# Nanobody variants against a DUF4440 domain-containing protein

The target is a DUF4440 domain-containing protein from Burkholderiaceae.

Target sequence: MDENGIRELEGRLQKAMLSSDADALDALLADDLSFVDATGKVWTKTDDLNGHRYGLQRIEQLDVEEQTVRVYEKCAVTVTRVALRGSFGGAPFAGSLRYTRTWCETGGAWRVVAAHCGLVPF

Starting nanobody, numbered sequentially along the chain: DVQLVESGGGLVQPGGSLRLSCAASGFEEDILSMGWFRQAPGKEREFIGSIFVSLGTKFYAVSEKGRFTISRDNSKNTLYLQMNSLRPEDTAVYYCAAKGISRDIPTRKYWGQGTLVTVSS

Predicted complex (target, then binder):
Amino acid sequence: MDENGIRELEGRLQKAMLSSDADALDALLADDLSFVDATGKVWTKTDDLNGHRYGLQRIEQLDVEEQTVRVYEKCAVTVTRVALRGSFGGAPFAGSLRYTRTWCETGGAWRVVAAHCGLVPF
Amino acid sequence: DVQLVESGGGLVQPGGSLRLSCAASGFEEDILSMGWFRQAPGKEREFIGSIFVSLGTKFYAVSEKGRFTISRDNSKNTLYLQMNSLRPEDTAVYYCAAKGISRDIPTRKYWGQGTLVTVSS
């Protein structure tokens, strides 16, 4: 897996988030995912998928502004800055976020095993 | 046509205060955020602070926290920068910026023409 391959995986994830495609997200997220949101709360894969399935998170616009990719032997780390508009917990949100995601290869598939998201000032 | 028009710059003595204004007009996109930047001669453009429009969340550069306050008048689509305890190192051209967001086009940054602030005894 090279840098461009990981960028393509990030693109698939973003498309799945925008469409709330829980089946696509299920394929891209590890079963033991830990996602830390901007408030410090830790979400499981099931929590994240249910957020999309039940409309508790809805992303209307997500534009990638910056992305770095570091590839290691069987994992990769991405840092992706986005401008995002949508709703979380039913409350509207618009802002810039930076995601750190760890991708790992298991069983011939690359999946996100950990992620952290924080607010970006501009 | 999108316009950001800064005003309120000028000459001020060290320790003084200034209030900058930025009038925003002509946006067909939603405004995601607005902010202030500055550029001193020979230096890179520097972030001062910003506000996210929908939530009102504010951010400040660490060095500017406590001296500068950002506020926004939603009814007039005007961003303000209150600068207190000014120092010669604050001398710069101050720029207003806005970031638009739309489903149909990528996010865009918009910049004003700048207003000069000179802090000198």

All structures and binding effects described here are computed predictions, and none has been measured.

## 1. Asp30 to Tyr and Gly35 to Leu

Changing Asp30 to Tyr and Gly35 to Leu, both in CDR1, probably leaves the binder holding the target far less tightly. In the starting design, Asp30 forms a salt bridge with target Arg85, and Gly35 just grazes target Phe122. The mutant cannot be placed reliably on the target. Loss of the charge pair or crowding near Phe122 could be responsible, but the two effects cannot be separated. The starting sequence remains the working design.

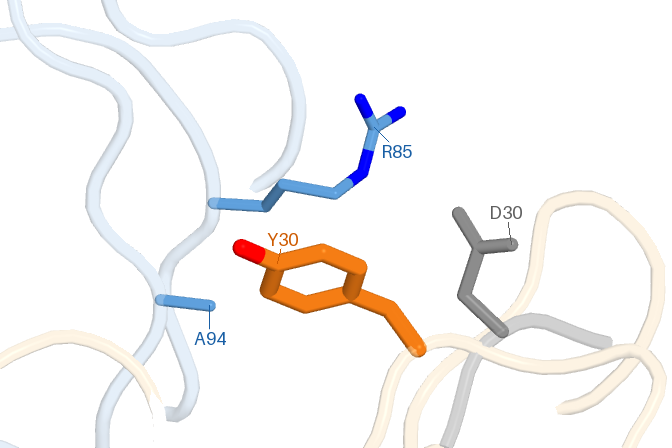
Asp30 to Tyr, with the old side chain in gray, the new one in orange, and target Arg85 and Ala94 in blue. Dashes in these pictures mark polar contacts in a single prediction; the text follows the consensus of the predictions, so the two can differ.

## 2. Ile105 to Ser

On this prediction, Ile105 to Ser in CDR3 would make binding about the same. Isoleucine only brushes target Gln61 and Asp63. The serine makes a backbone hydrogen bond to Gln61, and binder Phe52 picks up contact with target Leu119. The large side chain seems to contribute little in this setting, and the new contacts bring no clear benefit. The replacement is not carried forward.

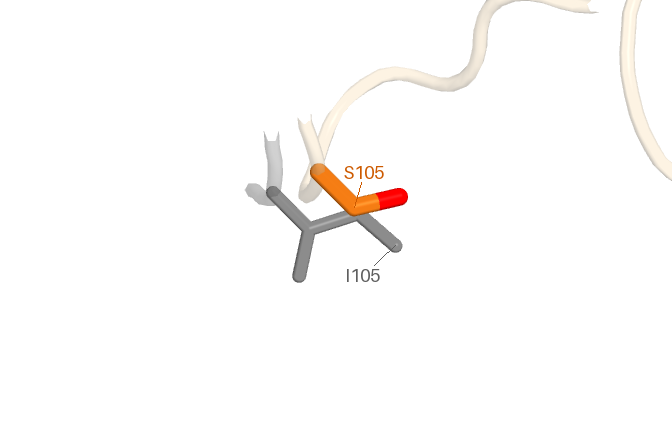
Ile105 to Ser, with no target residue near enough to be drawn.

## 3. Ser54 to Ile

If the binder takes on Ser54 to Ile in CDR2, its engagement with the target will likely be enhanced. Serine hydrogen-bonds to the backbone of target Ala94, a strand residue, whereas isoleucine rests against that alanine. Binder Arg103 also gains packing against target Gln61. A hydroxyl must give up water to bond with a protein, so covering a small nonpolar patch may be worth more than the lost bond. This mutant becomes the working design.

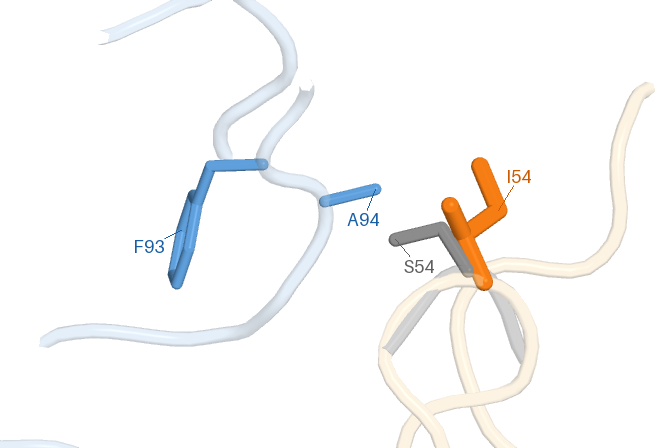
Ser54 to Ile, beside target Phe93 and Ala94.

## 4. Ser102 to Asp

The Ser102 to Asp mutant probably binds about as strongly as the working design. This CDR3 serine has only marginal contact with target Gln61 in the current model, and the aspartate makes a backbone hydrogen bond to it. The added negative charge finds no salt-bridge partner, which may be why it brings no advantage. Ser102 stays.

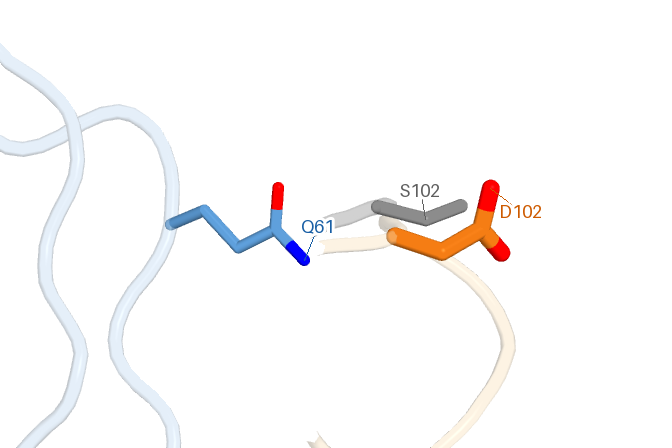
Ser102 to Asp, shown with target Gln61.

## 5. Ile101 to Leu

Given Ile101 to Leu in CDR3, the model would expect essentially unaltered binding. Isoleucine lies against target Gln61, Ala83 and Leu84, all on strands. Leucine keeps Gln61 and Leu84 but loses Ala83. The two side chains share their size and nonpolar character, and the site apparently tolerates the shifted branch point. The working design keeps Ile101.

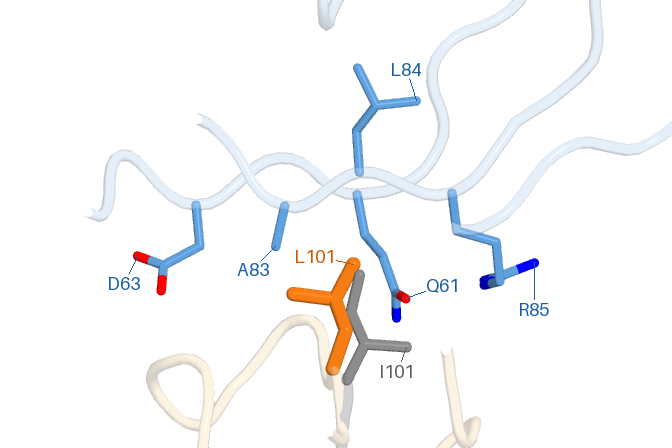
Ile101 to Leu, among target Gln61, Asp63, Ala83, Leu84 and Arg85.

## 6. Thr107 to Glu

In the modelled complex, the Thr107 to Glu mutant binds less favorably than the working design. This CDR3 threonine hydrogen-bonds to target Asp63 through both backbone and side chain, and fits against Asp63 and Ala83. Glutamate keeps no consistent contact. Binder Ser33 also loses its contact with target Phe122, binder Lys99 its hydrogen bond to target Ser96, and binder Arg103 its packing against target Gln61.

A longer, negative side chain is plausibly repelled by Asp63, and it cannot donate a hydrogen bond as the hydroxyl does. Thr107 is retained.

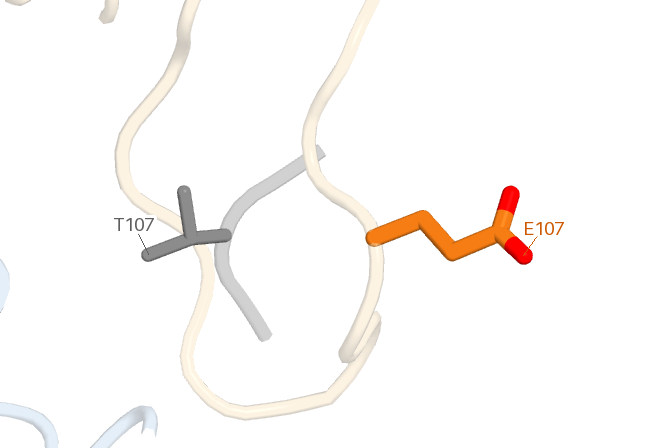
Thr107 to Glu, with the old binder superimposed on the new pose and no target residue close enough to draw.

## 7. Pro106 to Lys

Pro106 to Lys in CDR3 probably leaves the binder holding the target about as tightly. Either residue only skims target Asp63, so the lysine gains no salt bridge. The surrounding contacts shift: binder Ile105 settles against target Gln61, Leu62 and Asp63, while binder Ile101 loses target Ala83 and Leu84, and binder Arg103 loses Gln61. These gains and losses may cancel. The working design is unchanged.

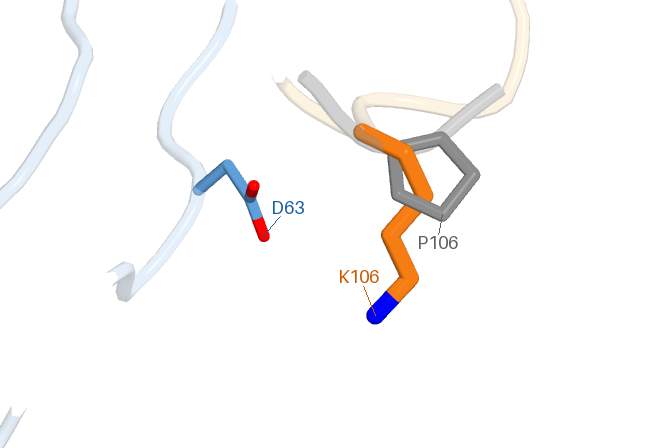
Pro106 to Lys, near target Asp63.

## 8. Ile54 to Phe

Ile54 to Phe is predicted to make binding much weaker. Both side chains sit against target Ala94, and the one contact lost is between binder Arg103 and target Gln61, so the contacts do not explain so large a drop. Since isoleucine outperforms both serine and phenylalanine, this CDR2 position may need a nonpolar group more compact than an aromatic ring. Ile54 stays.

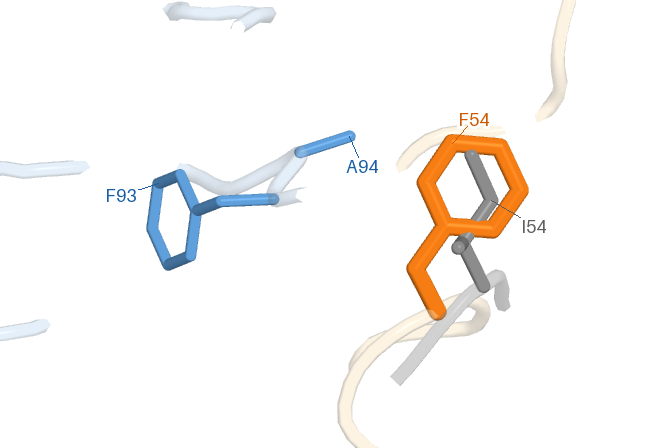
Ile54 to Phe, beside target Phe93 and Ala94.

## 9. Ile54 to Ser and Pro106 to Lys

If the binder takes on Ile54 to Ser and Pro106 to Lys, its engagement with the target will likely be severely impaired. Ser54 hardly reaches target Ala94, and residue 106 remains at the fringe of target Asp63. Binder Ile105 gains packing against target Gln61 and Leu62, but binder Leu32 loses target Ala83, and binder Ile101 loses target Gln61 and Leu84.

This sequence differs from the neutral mutant 7 only at position 54, which points to the missing isoleucine as the cause. Neither replacement is adopted.

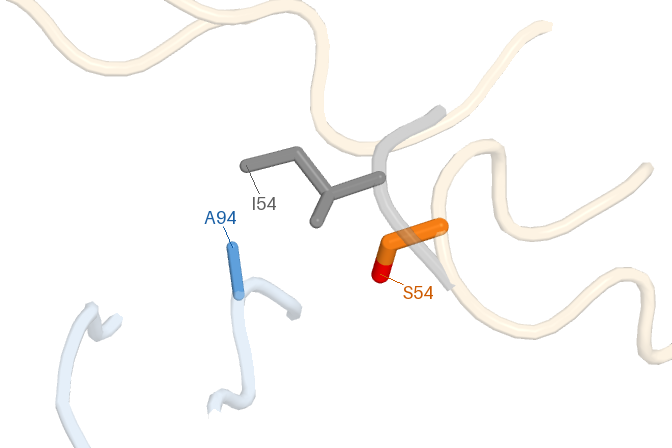
Ile54 to Ser, shown with target Ala94.

## 10. Ser50 to Ile

The Ser50 to Ile mutant probably binds far less strongly. Ser50, in CDR2, hydrogen-bonds to the backbone of target Pro121 and sits against Phe122, in the loop that ends the target chain. With isoleucine, no dependable binding arrangement emerges. The replacement removes the hydroxyl and likely adds more bulk than the space allows, so the exchange that helps at position 54 does not transfer here. Ser50 is kept.

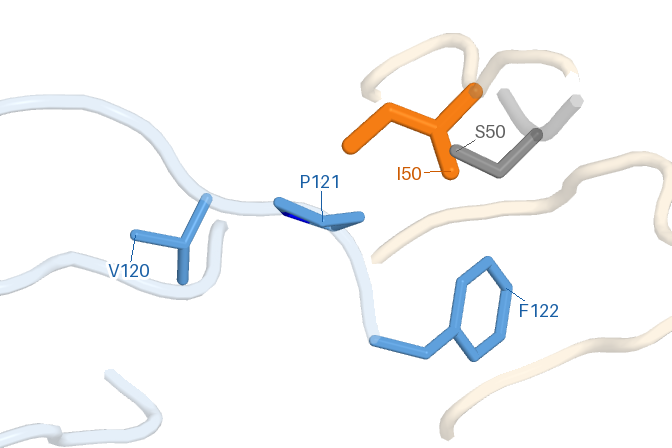
Ser50 to Ile, next to target Val120, Pro121 and Phe122.

## 11. Leu55 to Tyr and Arg103 to Asn

Given Leu55 to Tyr in CDR2 and Arg103 to Asn in CDR3, the model would expect greatly diminished binding. In the working design, Leu55 lies against target Phe93 and Arg103 against target Gln61. The mutant's placement is too uncertain to assign contacts. Tyrosine may be too large beside Phe93, or asparagine too short to reach Gln61, and this mutant cannot distinguish the two. Both replacements are dropped.

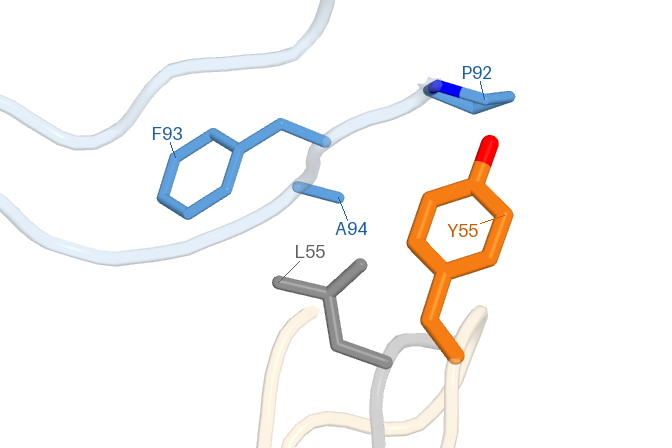
Leu55 to Tyr, with target Pro92, Phe93 and Ala94.

## 12. Lys99 to Met and Pro106 to Ala

With Lys99 to Met and Pro106 to Ala, both in CDR3, modelled binding is far less favorable than in the working design. Lys99 forms a salt bridge with target Glu65, hydrogen-bonds to target Ser96 and lies along target Phe122, although it is also near the positive target Arg81. Pro106 merely grazes target Asp63. The mutant yields no trustworthy complex.

Methionine can replace neither of lysine's polar interactions, making it the likelier cause, though neither replacement is tested alone. The working design stands.

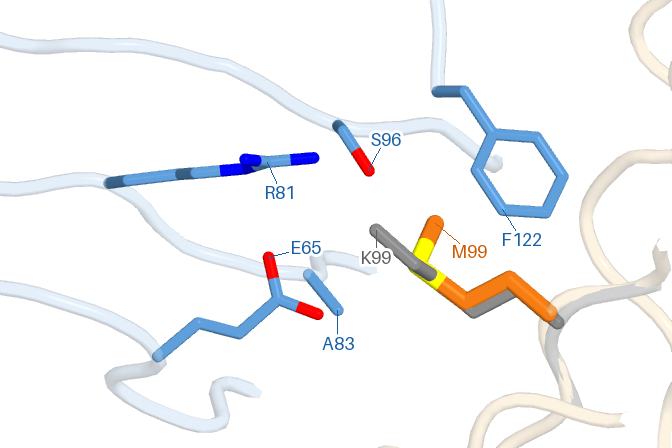
Lys99 to Met, with the mutant superimposed on the earlier design's pose beside target Glu65, Arg81, Ala83, Ser96 and Phe122.

## 13. Thr57 to Ile and Pro106 to Lys

Together, Thr57 to Ile in CDR2 and Pro106 to Lys in CDR3 probably leave the binder holding the target more tightly. Thr57 has no lasting target contact, while isoleucine just reaches target Leu119. Residue 106 still only skims target Asp63. Binder Lys99 gains a hydrogen bond to the backbone of target Phe122, and binder Ile105 and Thr107 gain packing against target Gln61 and Glu65, respectively. Binder Arg103 loses Gln61.

Lys106 alone is neutral in mutant 7, so Ile57 appears to make the difference, by itself or in concert with the lysine. It may extend the nonpolar surface facing Leu119, though so light a contact is a thin explanation. Both replacements enter the working design.

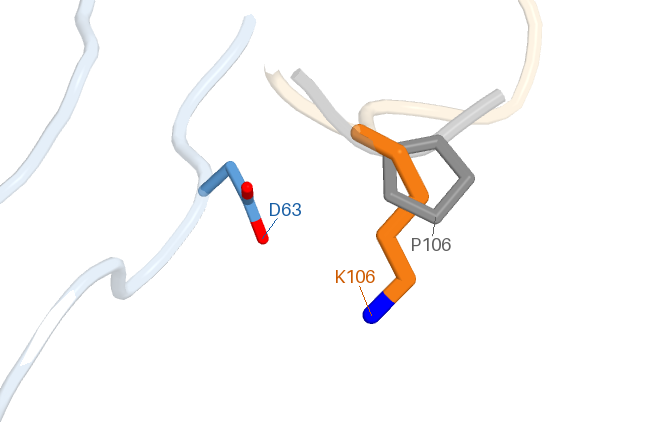
Pro106 to Lys, shown with target Asp63.

## 14. Leu55 to Tyr

On this prediction, Leu55 to Tyr alone would make binding much weaker. Leucine rests on target Phe93, whereas tyrosine contacts target Ala91 instead. Binder Phe52 loses target Val120 and binder Ile101 loses target Ala83, although binder Thr107 gains a hydrogen bond to target Glu65. The larger, more polar ring apparently cannot take leucine's place against Phe93, which may also account for mutant 11. Leu55 stays.

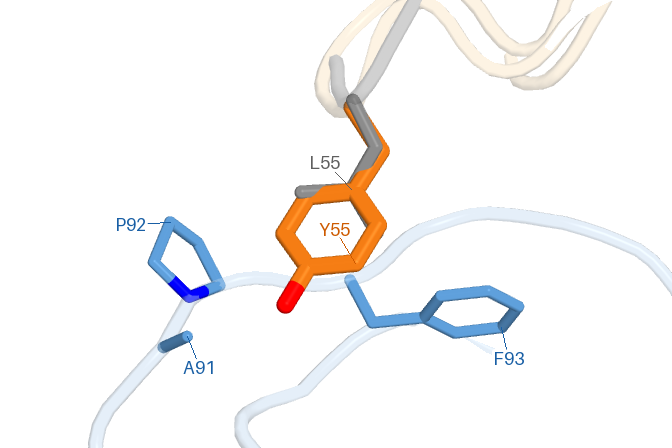
Leu55 to Tyr, with target Ala91, Pro92 and Phe93.

## 15. Ile105 to Ser

If the binder now takes on Ile105 to Ser, its engagement with the target will likely be enhanced. Here the isoleucine presses against target Gln61, Leu62 and Asp63, which serine touches only lightly. Binder Ser102 gains a backbone hydrogen bond to Gln61, while binder Ile101 loses target Ala83.

A small polar residue may suit this largely polar stretch of strand better. The same replacement is neutral in mutant 2, where the isoleucine scarcely meets the target, so its value seems to depend on the rest of the binder. Ser105 joins the working design.

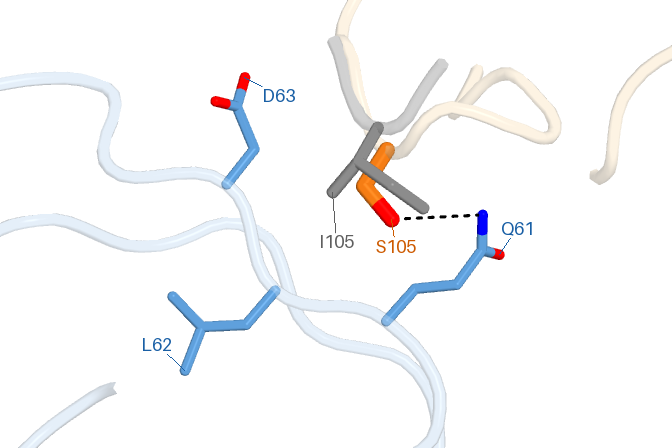
Ile105 to Ser, alongside target Gln61, Leu62 and Asp63.

## 16. Asp30 to Trp

The Asp30 to Trp mutant probably binds about as strongly as the working design. In CDR1, aspartate both lies against target Arg85 and forms a salt bridge with it, and tryptophan keeps only the packing. Either the salt bridge contributes little or the broad ring compensates for it. This tolerance casts suspicion on Gly35 to Leu in mutant 1, without isolating it. Asp30 is kept.

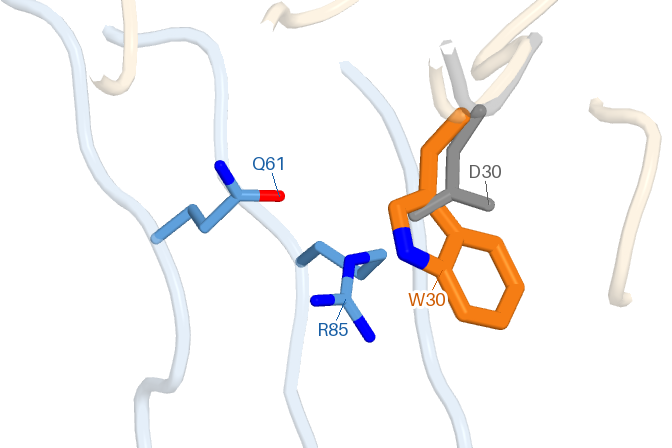
Asp30 to Trp, with target Gln61 and Arg85.

## The resulting design and what the target favors

The best design overall is mutant 15, which carries Ser54 to Ile, Thr57 to Ile, Ile105 to Ser and Pro106 to Lys. It is predicted to bind far better than the starting design, and its interface is modelled with confidence.

Final sequence: DVQLVESGGGLVQPGGSLRLSCAASGFEEDILSMGWFRQAPGKEREFIGSIFVILGIKFYAVSEKGRFTISRDNSKNTLYLQMNSLRPEDTAVYYCAAKGISRDSKTRKYWGQGTLVTVSS

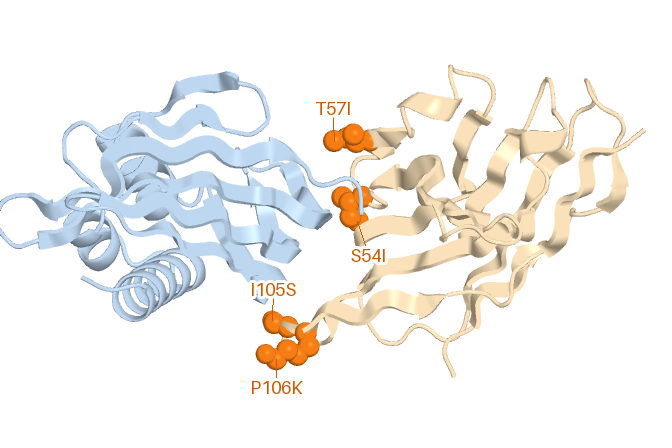
The whole final complex, with the target in pale blue, the binder in pale orange and the side chains that differ from the start as orange spheres.

The predictions favor a binder that surrounds the end of the target chain, Leu119 to Phe122, with the aromatic rings of Phe37, Phe47, Phe52 and Phe59, although these binder positions are not varied. Beside them, the small polar Ser50 bonds to the backbone of target Pro121. Along target Pro92 to Ala94, medium-sized aliphatic side chains do best, namely binder Ile54 and Leu55. Ile57 also appears helpful, at least alongside Lys106.

In CDR3, the predictions favor matching polar groups: Lys99 for target Glu65 and Ser96, Thr107 for target Asp63 and, once the other replacements are present, a small serine at 105. Binder positions 30, 101, 102 and 106 tolerate the single replacements tried.

The predictions argue against aromatic rings at binder positions 54 and 55, serine at 54, a bulky nonpolar residue at 50 and a negative charge at 107. Enlarging Gly35 and removing the charge of Lys99 also look risky, although each is seen only together with another replacement.